Designing a nanobody against a putative sigma-54 modulation protein

The target is a putative sigma-54 modulation protein from Wenyingzhuangia, possibly just one domain of it.

Target sequence: MEINFEYPNVSASDRLEAYAIEKLKNLDVKYNFLINADVYFKKENTTSDKTGAICGIRIHGNGVTFFAEASKDNFENAVLEVIKELEPQLKKKKSKLASH

Starting nanobody: QVQLQESGGGLVQAGGSLRLSCAASGSLDGILVMGWYRQAPGKEREFVAGIIGKSITIYADSVKGRFTISRDNDTVYLQMNSLKPEDTAVYYCAAARNYLPRRASFINYWGQGTQVTVSS

A model of the two together, with the target as the first chain:
């Protein structure tokens, strides 16, 4: 799976990329039909200090696009939430590929 | 502990293709990333492409769509198509014990380099 990063309104972070790569590597091992992932990080002002660090991930595979976005108190927690939201979508597609 | 040996460099006309190989030997335990960097005269060493495990790939924007990184066991390849004079550099194989392929300072092991020259 090819991974691409975007930072619409925040500075690039090597540590954050390494964290996202680790999580996406774990998905790629489980789901062998993934082609590429576009990962973006952005910051948004909110009325809560528990949100505003946004991660979005778009995964393309087997002619289908899977997408999730989350806003959390930090970008690492946003990555974790996005991965958690993507996995049911990927599992559903994997089950369809295994059935007739 | 890890030795990296590049091959496949040479002279090619613009628009041409080359395939670089990197044979890794020694203790590969803990190596998370393998990849390619390049250094043109008077410039700093820059990231080209990285592979994590067997299939996770990352490319520099300048080579995306033209270069393909792949891995077969302990050998990593860089297929370079549609070569431009700007691709002229010494190409280094790289290995790291972290998921930070895009910064030279995080690379743990380097090859000796192979020259790629693209004539116009």
């Amino acid at each position: 799976m090819e991974i691409n990063f975007e930072y619409p309104n925040v500075s690039a972070s090597d540590r954050l990329e390494a964290y996202a790569i680790e999580k996406l590597k774990n998905l790629d091992v489980k789901y062998n039909f993934l082609i590429n992932a576009d990962v973006y990080f952005k910051k948004e002002n909110t009325t809560s200090d528990k949100t505003g660090a946004i991660c979005g991930i778009r995964i393309h595979g087997n002619g289908v696009t899977f997408f999730a976005e989350a806003s959390k108190d930090n970008f690492e927690n946003a990555v974790l939430e996005v991965i958690k939201e993507l996995e049911p979508q990927l599992k559903k597609k994997k089950s369809k590929l295994a059935s007739h | 502990q890890v030795q990296l040996q590049e091959s496949g460099g040479g002279l090619v006309q613009a628009g041409g293709s080359l395939r670089l190989s990197c044979a890794a030997s020694g203790s590969l335990d803990g190596i998370l990333v393998m990849g390619w960097y390049r250094q043109a005269p008077g410039k700093e060493r820059e990231f080209v492409a990285g592979i994590i495990g067997k299939s996770i790939t990352i490319y520099a924007d300048s080579v995306k769509g033209r270069f393909t990184i792949s891995r077969d066991n302990d050998t990593v390849y860089l297929q370079m198509n549609s070569l431009k004079p700007e691709d002229t550099a010494v190409y280094y194989c790289a290995a790291a014990r972290n998921y930070l392929p895009r910064r030279a300072s995080f690379i743990n092991y380097w090859g000796q380099g192979t020259q790629v020259t693209v004539s116009s």

The site comprises a strand, Met1 to Phe5, and a helical face running from Asp14 to Asp28. Numbering is sequential along each chain, not by an antibody scheme. All structures and outcomes here are computed, and none has been tested experimentally. Each candidate mutates the baseline, the best binder so far.

The starting binder has no reliable pose, so its contacts are unknown. Would skipping Tyr59→Ile in CDR2 plus Arg103→Ser in CDR3 mean missing a better binder?

Prediction: No, it binds about the same. The pose stays uncertain, and the baseline stands.

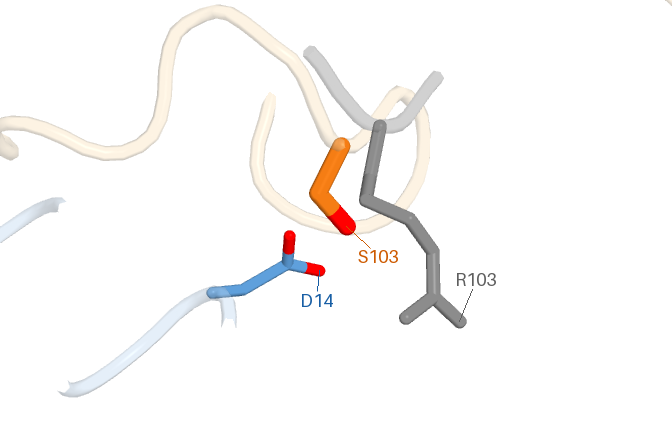
Arg103→Ser near target Asp14, with the old side chain gray, the new one orange and target residues blue. Only one of the repeated predictions is pictured each time, with dashes for its possible hydrogen bonds; some don't hold up in repeat predictions, and the text doesn't count them.

How does Leu100→Glu, in CDR3 of the same unplaced binder, affect affinity?

Prediction: Affinity decreases. With no trustworthy pose, contacts cannot explain why.

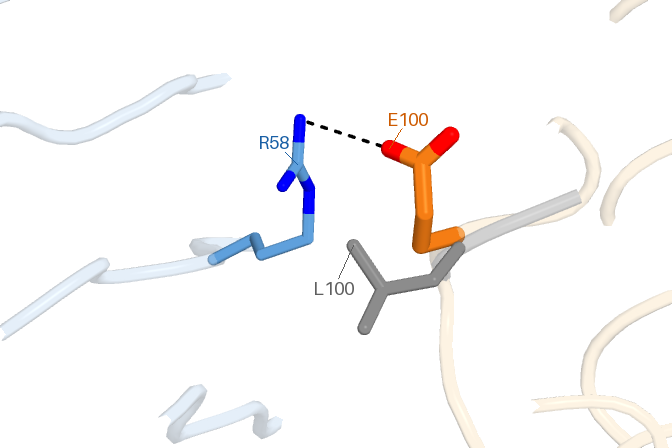
Leu100→Glu near target Arg58, with the old binder laid onto the new pose.

Is Pro101→Val, at another CDR3 position without known contacts, neutral for binding?

Prediction: No, it is beneficial and joins the baseline. A credible pose emerges, with Val101 grazing target Ile21. Removing proline may free the loop to fit.

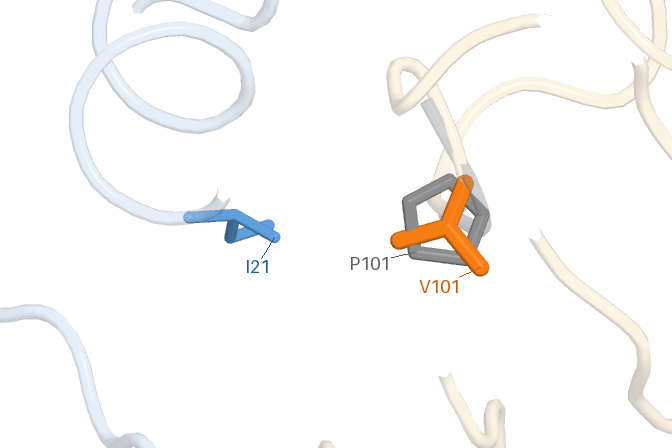
Pro101→Val beside target Ile21.

In CDR2, Ile56 rests against target Ile3, Lys25 and Asp28. Does Ile56→Val leave binding intact?

Prediction: Yes, it improves greatly, and the mutation is kept. Valine holds the same partners, while binder Ile58 shifts from target Ile21 to Phe5. The smaller side chain may sit more comfortably between strand and helix.

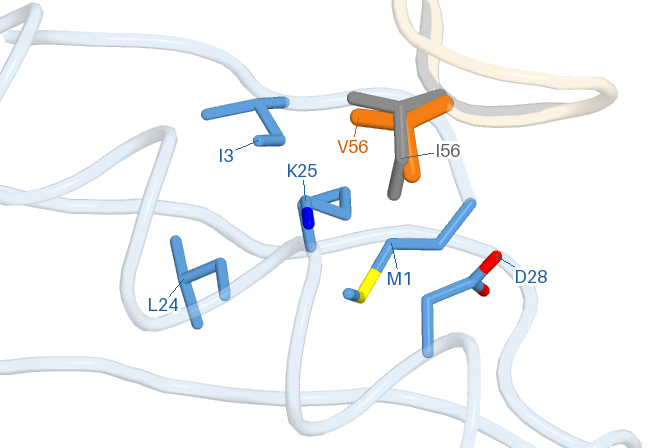
Ile56→Val among target Ile3, Lys25 and Asp28.

Binder Tyr99 lies on target Ala18, Ile21 and Glu22. How would Tyr99→Phe fare?

Prediction: Likely far worse than the baseline. The ring keeps those contacts, so the lost hydroxyl seems to matter, though the contacts do not show how.

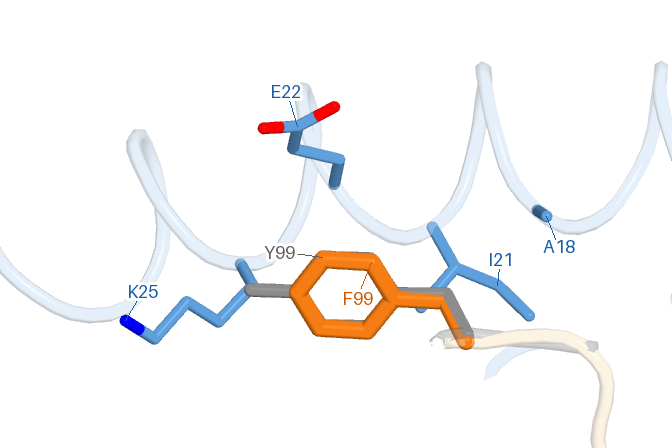
Tyr99→Phe against target Ala18, Ile21 and Glu22.

Ile52 in CDR2 meets target Ile21 and Lys25, and Phe106 in CDR3 brushes Asp14. Would dropping Ile52→Trp plus Phe106→Asn forfeit a better binder?

Prediction: No, binding declines. Trp52 retains Ile21 but loses Lys25, and Asn106 still brushes Asp14. Binder Ile58 gains target Ile3 and Ile21, and Arg102 gains Glu17. Tryptophan may be too bulky, but either mutation could be responsible.

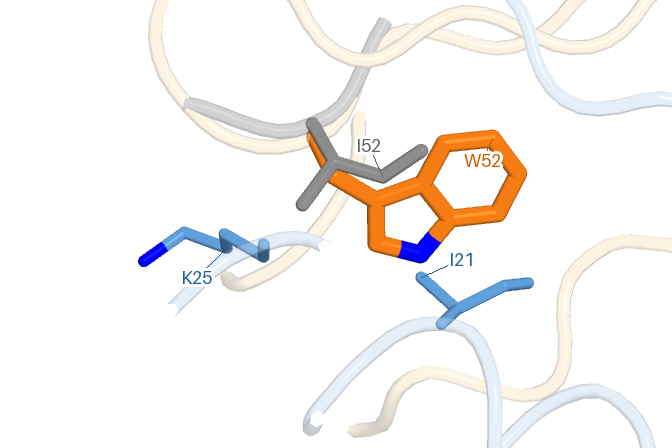
Ile52→Trp near target Ile21 and Lys25.

Met34 in CDR1 has no lasting contact with the target. What does Met34→Leu do to affinity?

Prediction: Affinity increases, and Leu34 is carried forward. It makes no stable contact either, so the benefit may come from packing within the nanobody.

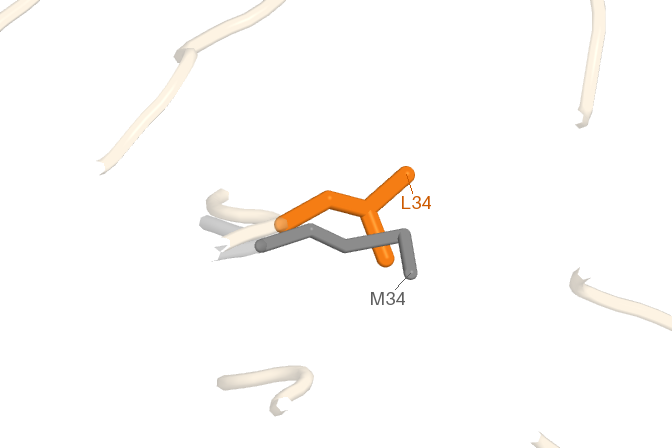
Met34→Leu, with no target residue close enough to draw.

Binder Thr57 forms backbone hydrogen bonds with target Met1 and Ile3, while Tyr59 leans on Glu2. Is Thr57→Pro plus Tyr59→Glu neutral?

Prediction: No, it is very detrimental, and the pose becomes unreliable. Proline lacks the amide hydrogen used in strand pairing, and glutamate could repel Glu2; their effects cannot be separated.

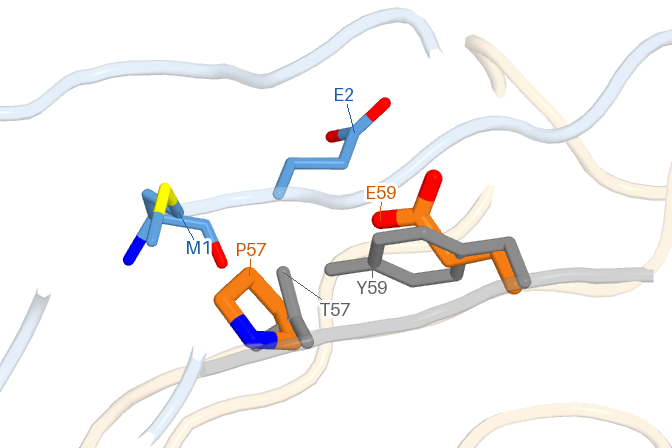
Thr57→Pro and Tyr59→Glu near target Met1 and Glu2, with the variant laid onto the earlier pose.

With Thr57 paired to the target strand and Val101 skimming target Ile21, does Thr57→Ser plus Val101→Leu preserve binding?

Prediction: Yes, it improves, and both are kept. Both positions retain their contacts, while binder Ile58 returns from target Phe5 to Ile21 and Phe106 settles onto Asp14. The loops may seat better, though neither mutation alone can be credited.

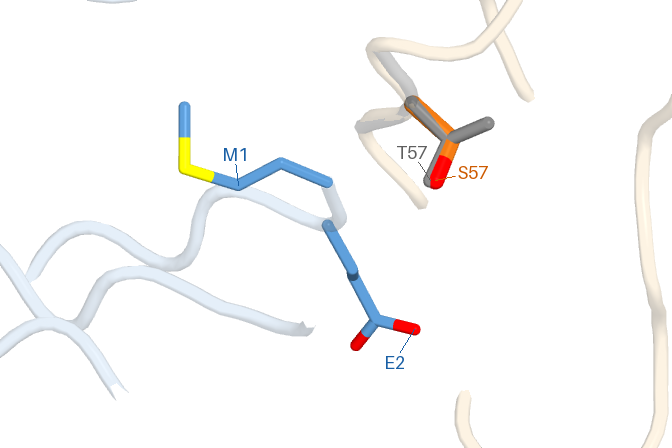
Thr57→Ser beside target Met1 and Glu2.

Binder Phe106 now presses on target Asp14. How would Phe106→Tyr compare with the baseline?

Prediction: Likely on par, so Phe106 stays. Tyrosine adds a hydrogen bond to Asp14. Binder Leu100 gains target Arg15, and Arg102 trades packing on Glu17 for Asp14, so gains and losses may cancel.

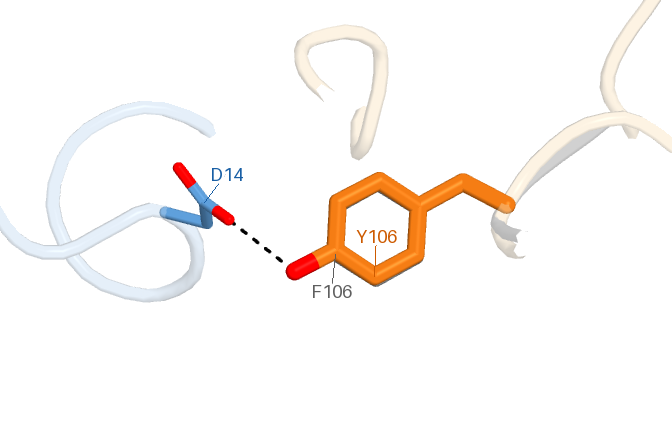
Phe106→Tyr beside target Asp14.

Binder Tyr59 contacts target Glu2, and Leu101 just reaches Ile21. Would omitting Tyr59→Phe plus Leu101→Tyr lose a better binder?

Prediction: No, binding weakens. Phe59 keeps Glu2, while Tyr101 packs against Ile21 and hydrogen-bonds to Glu17. The larger ring may crowd the helix, or the hydroxyl at 59 may be missed.

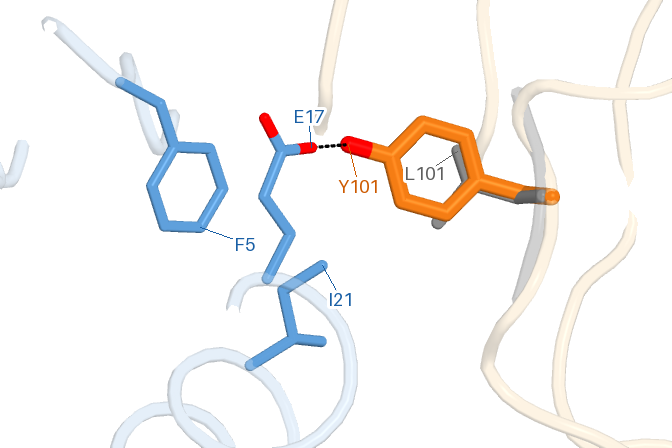
Leu101→Tyr among target Phe5, Glu17 and Ile21.

In CDR3, Arg102 lies along target Glu17 and forms a salt bridge with it. How does Arg102→His affect affinity?

Prediction: Affinity falls sharply. Histidine touches Asp14 and hydrogen-bonds to Glu17, but the salt bridge disappears, probably because this side chain is shorter and mostly uncharged.

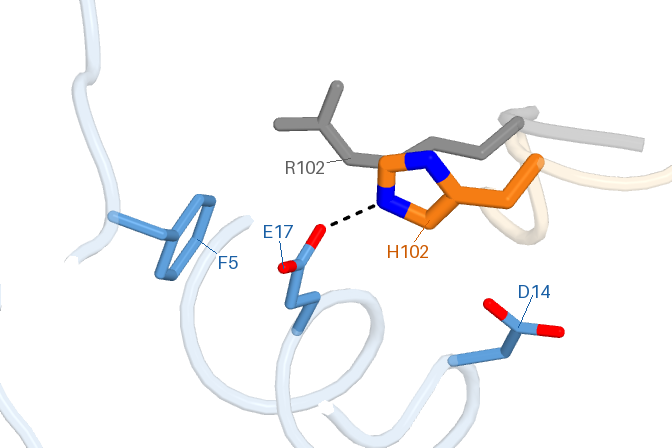
Arg102→His near target Asp14 and Glu17.

Lys54 in CDR2 has no consistent partner, and Ser57 pairs with target Met1 and Ile3. Is Lys54→Asn plus Ser57→Thr neutral?

Prediction: Yes, roughly, and the baseline stands. Asn54 finds no steady partner, and Thr57 keeps the backbone bonds, suggesting that either small hydroxyl side chain serves at 57.

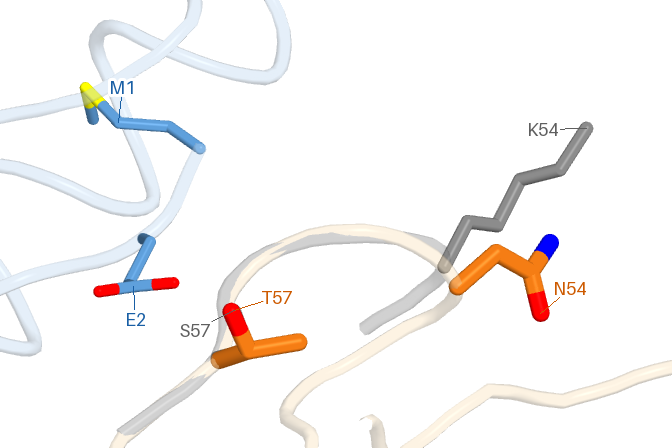
Ser57→Thr and Lys54→Asn, with target Met1 and Glu2.

Does Arg102→Pro, at the binder position bridged to target Glu17, leave binding intact?

Prediction: No, it impairs binding severely, leaving no dependable pose. As with histidine, losing the charge is a likely cause, and proline may also distort the loop.

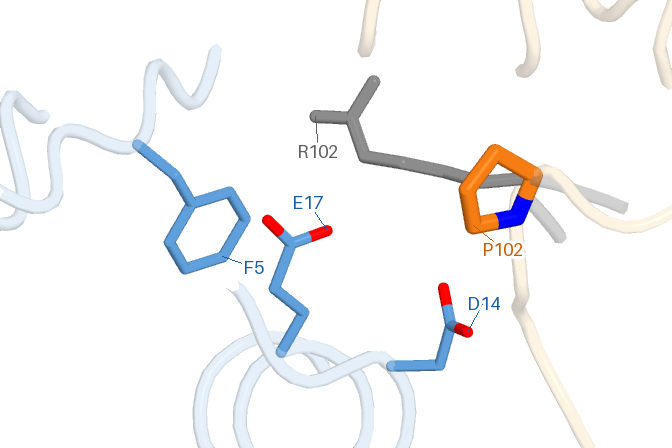
Arg102→Pro near target Asp14 and Glu17, with the variant laid onto the earlier pose.

Binder Ile58 sits against target Ile21. How would Ile58→Tyr fare?

Prediction: Likely far worse. Tyrosine leaves Ile21 for Phe5 and a hydrogen bond to Glu17. Binder Leu100 gains target Arg15, but Phe106 loses its packing on Asp14. The ring may be too large for the space between strand and helix.

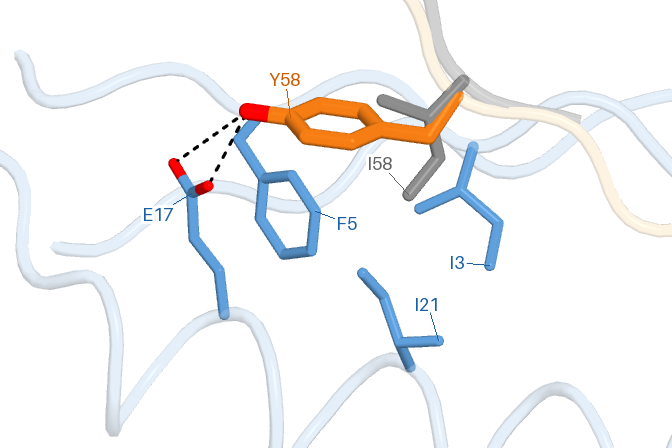
Ile58→Tyr among target Phe5, Glu17 and Ile21.

Binder Tyr99 covers target Ala18, Ile21, Glu22 and Lys25, and Arg103 forms a salt bridge with Asp14. Would discarding Tyr99→Trp plus Arg103→Lys mean missing a better binder?

Prediction: No, binding drops steeply. Lys103 keeps the bridge, while Trp99 loses Ile21. Since phenylalanine also fares badly, position 99 is the likelier cause, though lysine may contribute.

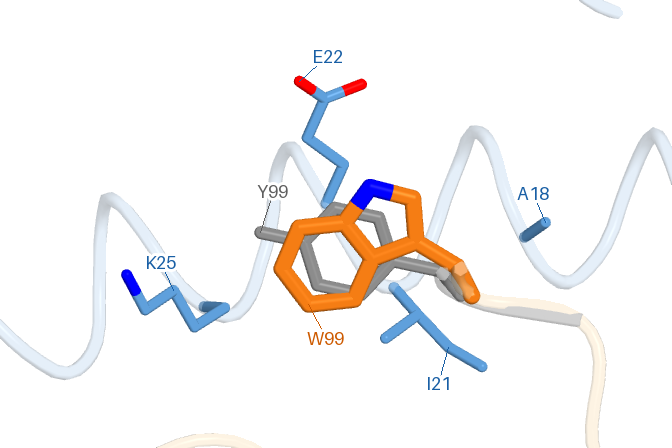
Tyr99→Trp near target Ala18, Ile21, Glu22 and Lys25.

Binder Leu101 touches target Ile21 only lightly. What does Leu101→Phe do to affinity?

Prediction: Affinity decreases. The ring packs more fully on Ile21 and binder Leu100 gains target Arg15, but Arg102 and Phe106 lose their packing on Glu17 and Asp14, respectively. As may happen with tyrosine, the added bulk seems to disturb the loop.

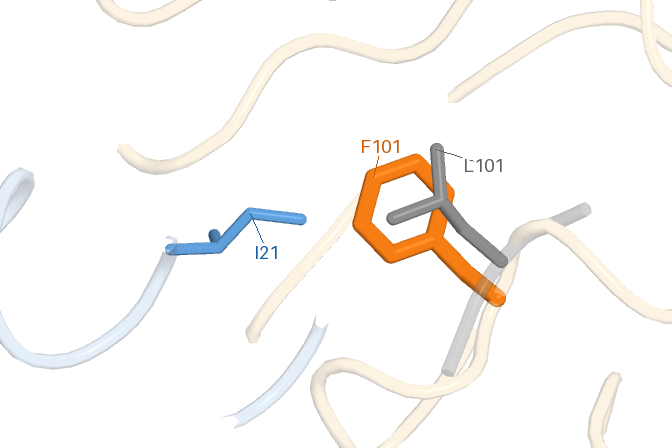
Leu101→Phe against target Ile21.

Asn98 in CDR3 makes no persistent target contact. Is Asn98→Ser neutral?

Prediction: No, it is beneficial and is kept. Serine also lacks a steady partner, so contacts leave the gain unexplained.

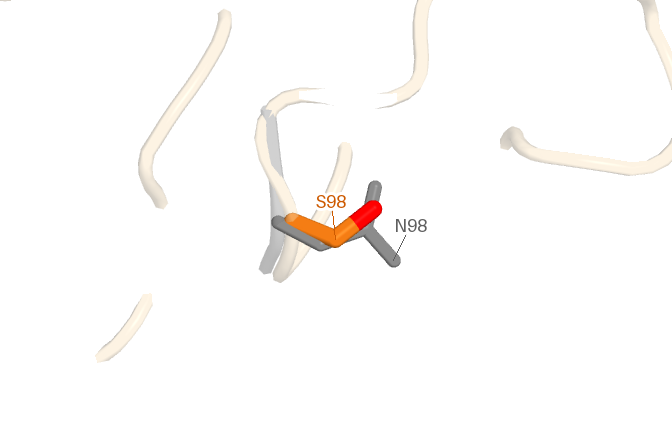
Asn98→Ser, with no target residue close enough to draw.

The best design carries Met34→Leu, Ile56→Val, Thr57→Ser, Asn98→Ser and Pro101→Leu. It has a confidently modelled interface and is predicted to bind far better than the start.

Final nanobody: QVQLQESGGGLVQAGGSLRLSCAASGSLDGILVLGWYRQAPGKEREFVAGIIGKSVSIYADSVKGRFTISRDNDTVYLQMNSLKPEDTAVYYCAAARSYLLRRASFINYWGQGTQVTVSS

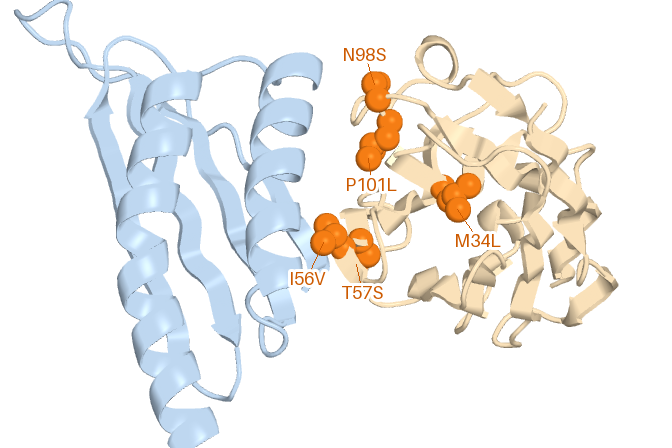
The final complex, with the target pale blue, the binder pale orange and side chains that differ from the start as orange spheres.

Along the target strand, the predictions favor backbone pairing: binder Ser55 with Met1, and serine or threonine at 57 with Met1 and Ile3. Ser55 also hydrogen-bonds to target Asp28, Tyr59 rests on Glu2, and framework Lys64 hydrogen-bonds to Asn4. Compact aliphatic side chains suit binder positions 52, 56 and 58, which together cover target Ile3, Ile21, Lys25 and Asp28.

On the helix, they favor binder Tyr99 over target Ala18, Ile21 and Glu22, Leu100 against Asp14 and Ala18, and phenylalanine or tyrosine at 106 on Asp14. Arg102 and Arg103 supply positive charge for Glu17 and Asp14. Leucine or valine suits 101, and Leu34 and Ser98 appear to help indirectly.

The predictions argue against replacing Tyr99 or Arg102, aromatic rings at 58 or 101, glutamate at 100, proline at 101 and probably proline at 57. An extra hydrogen bond alone does not ensure better predicted binding.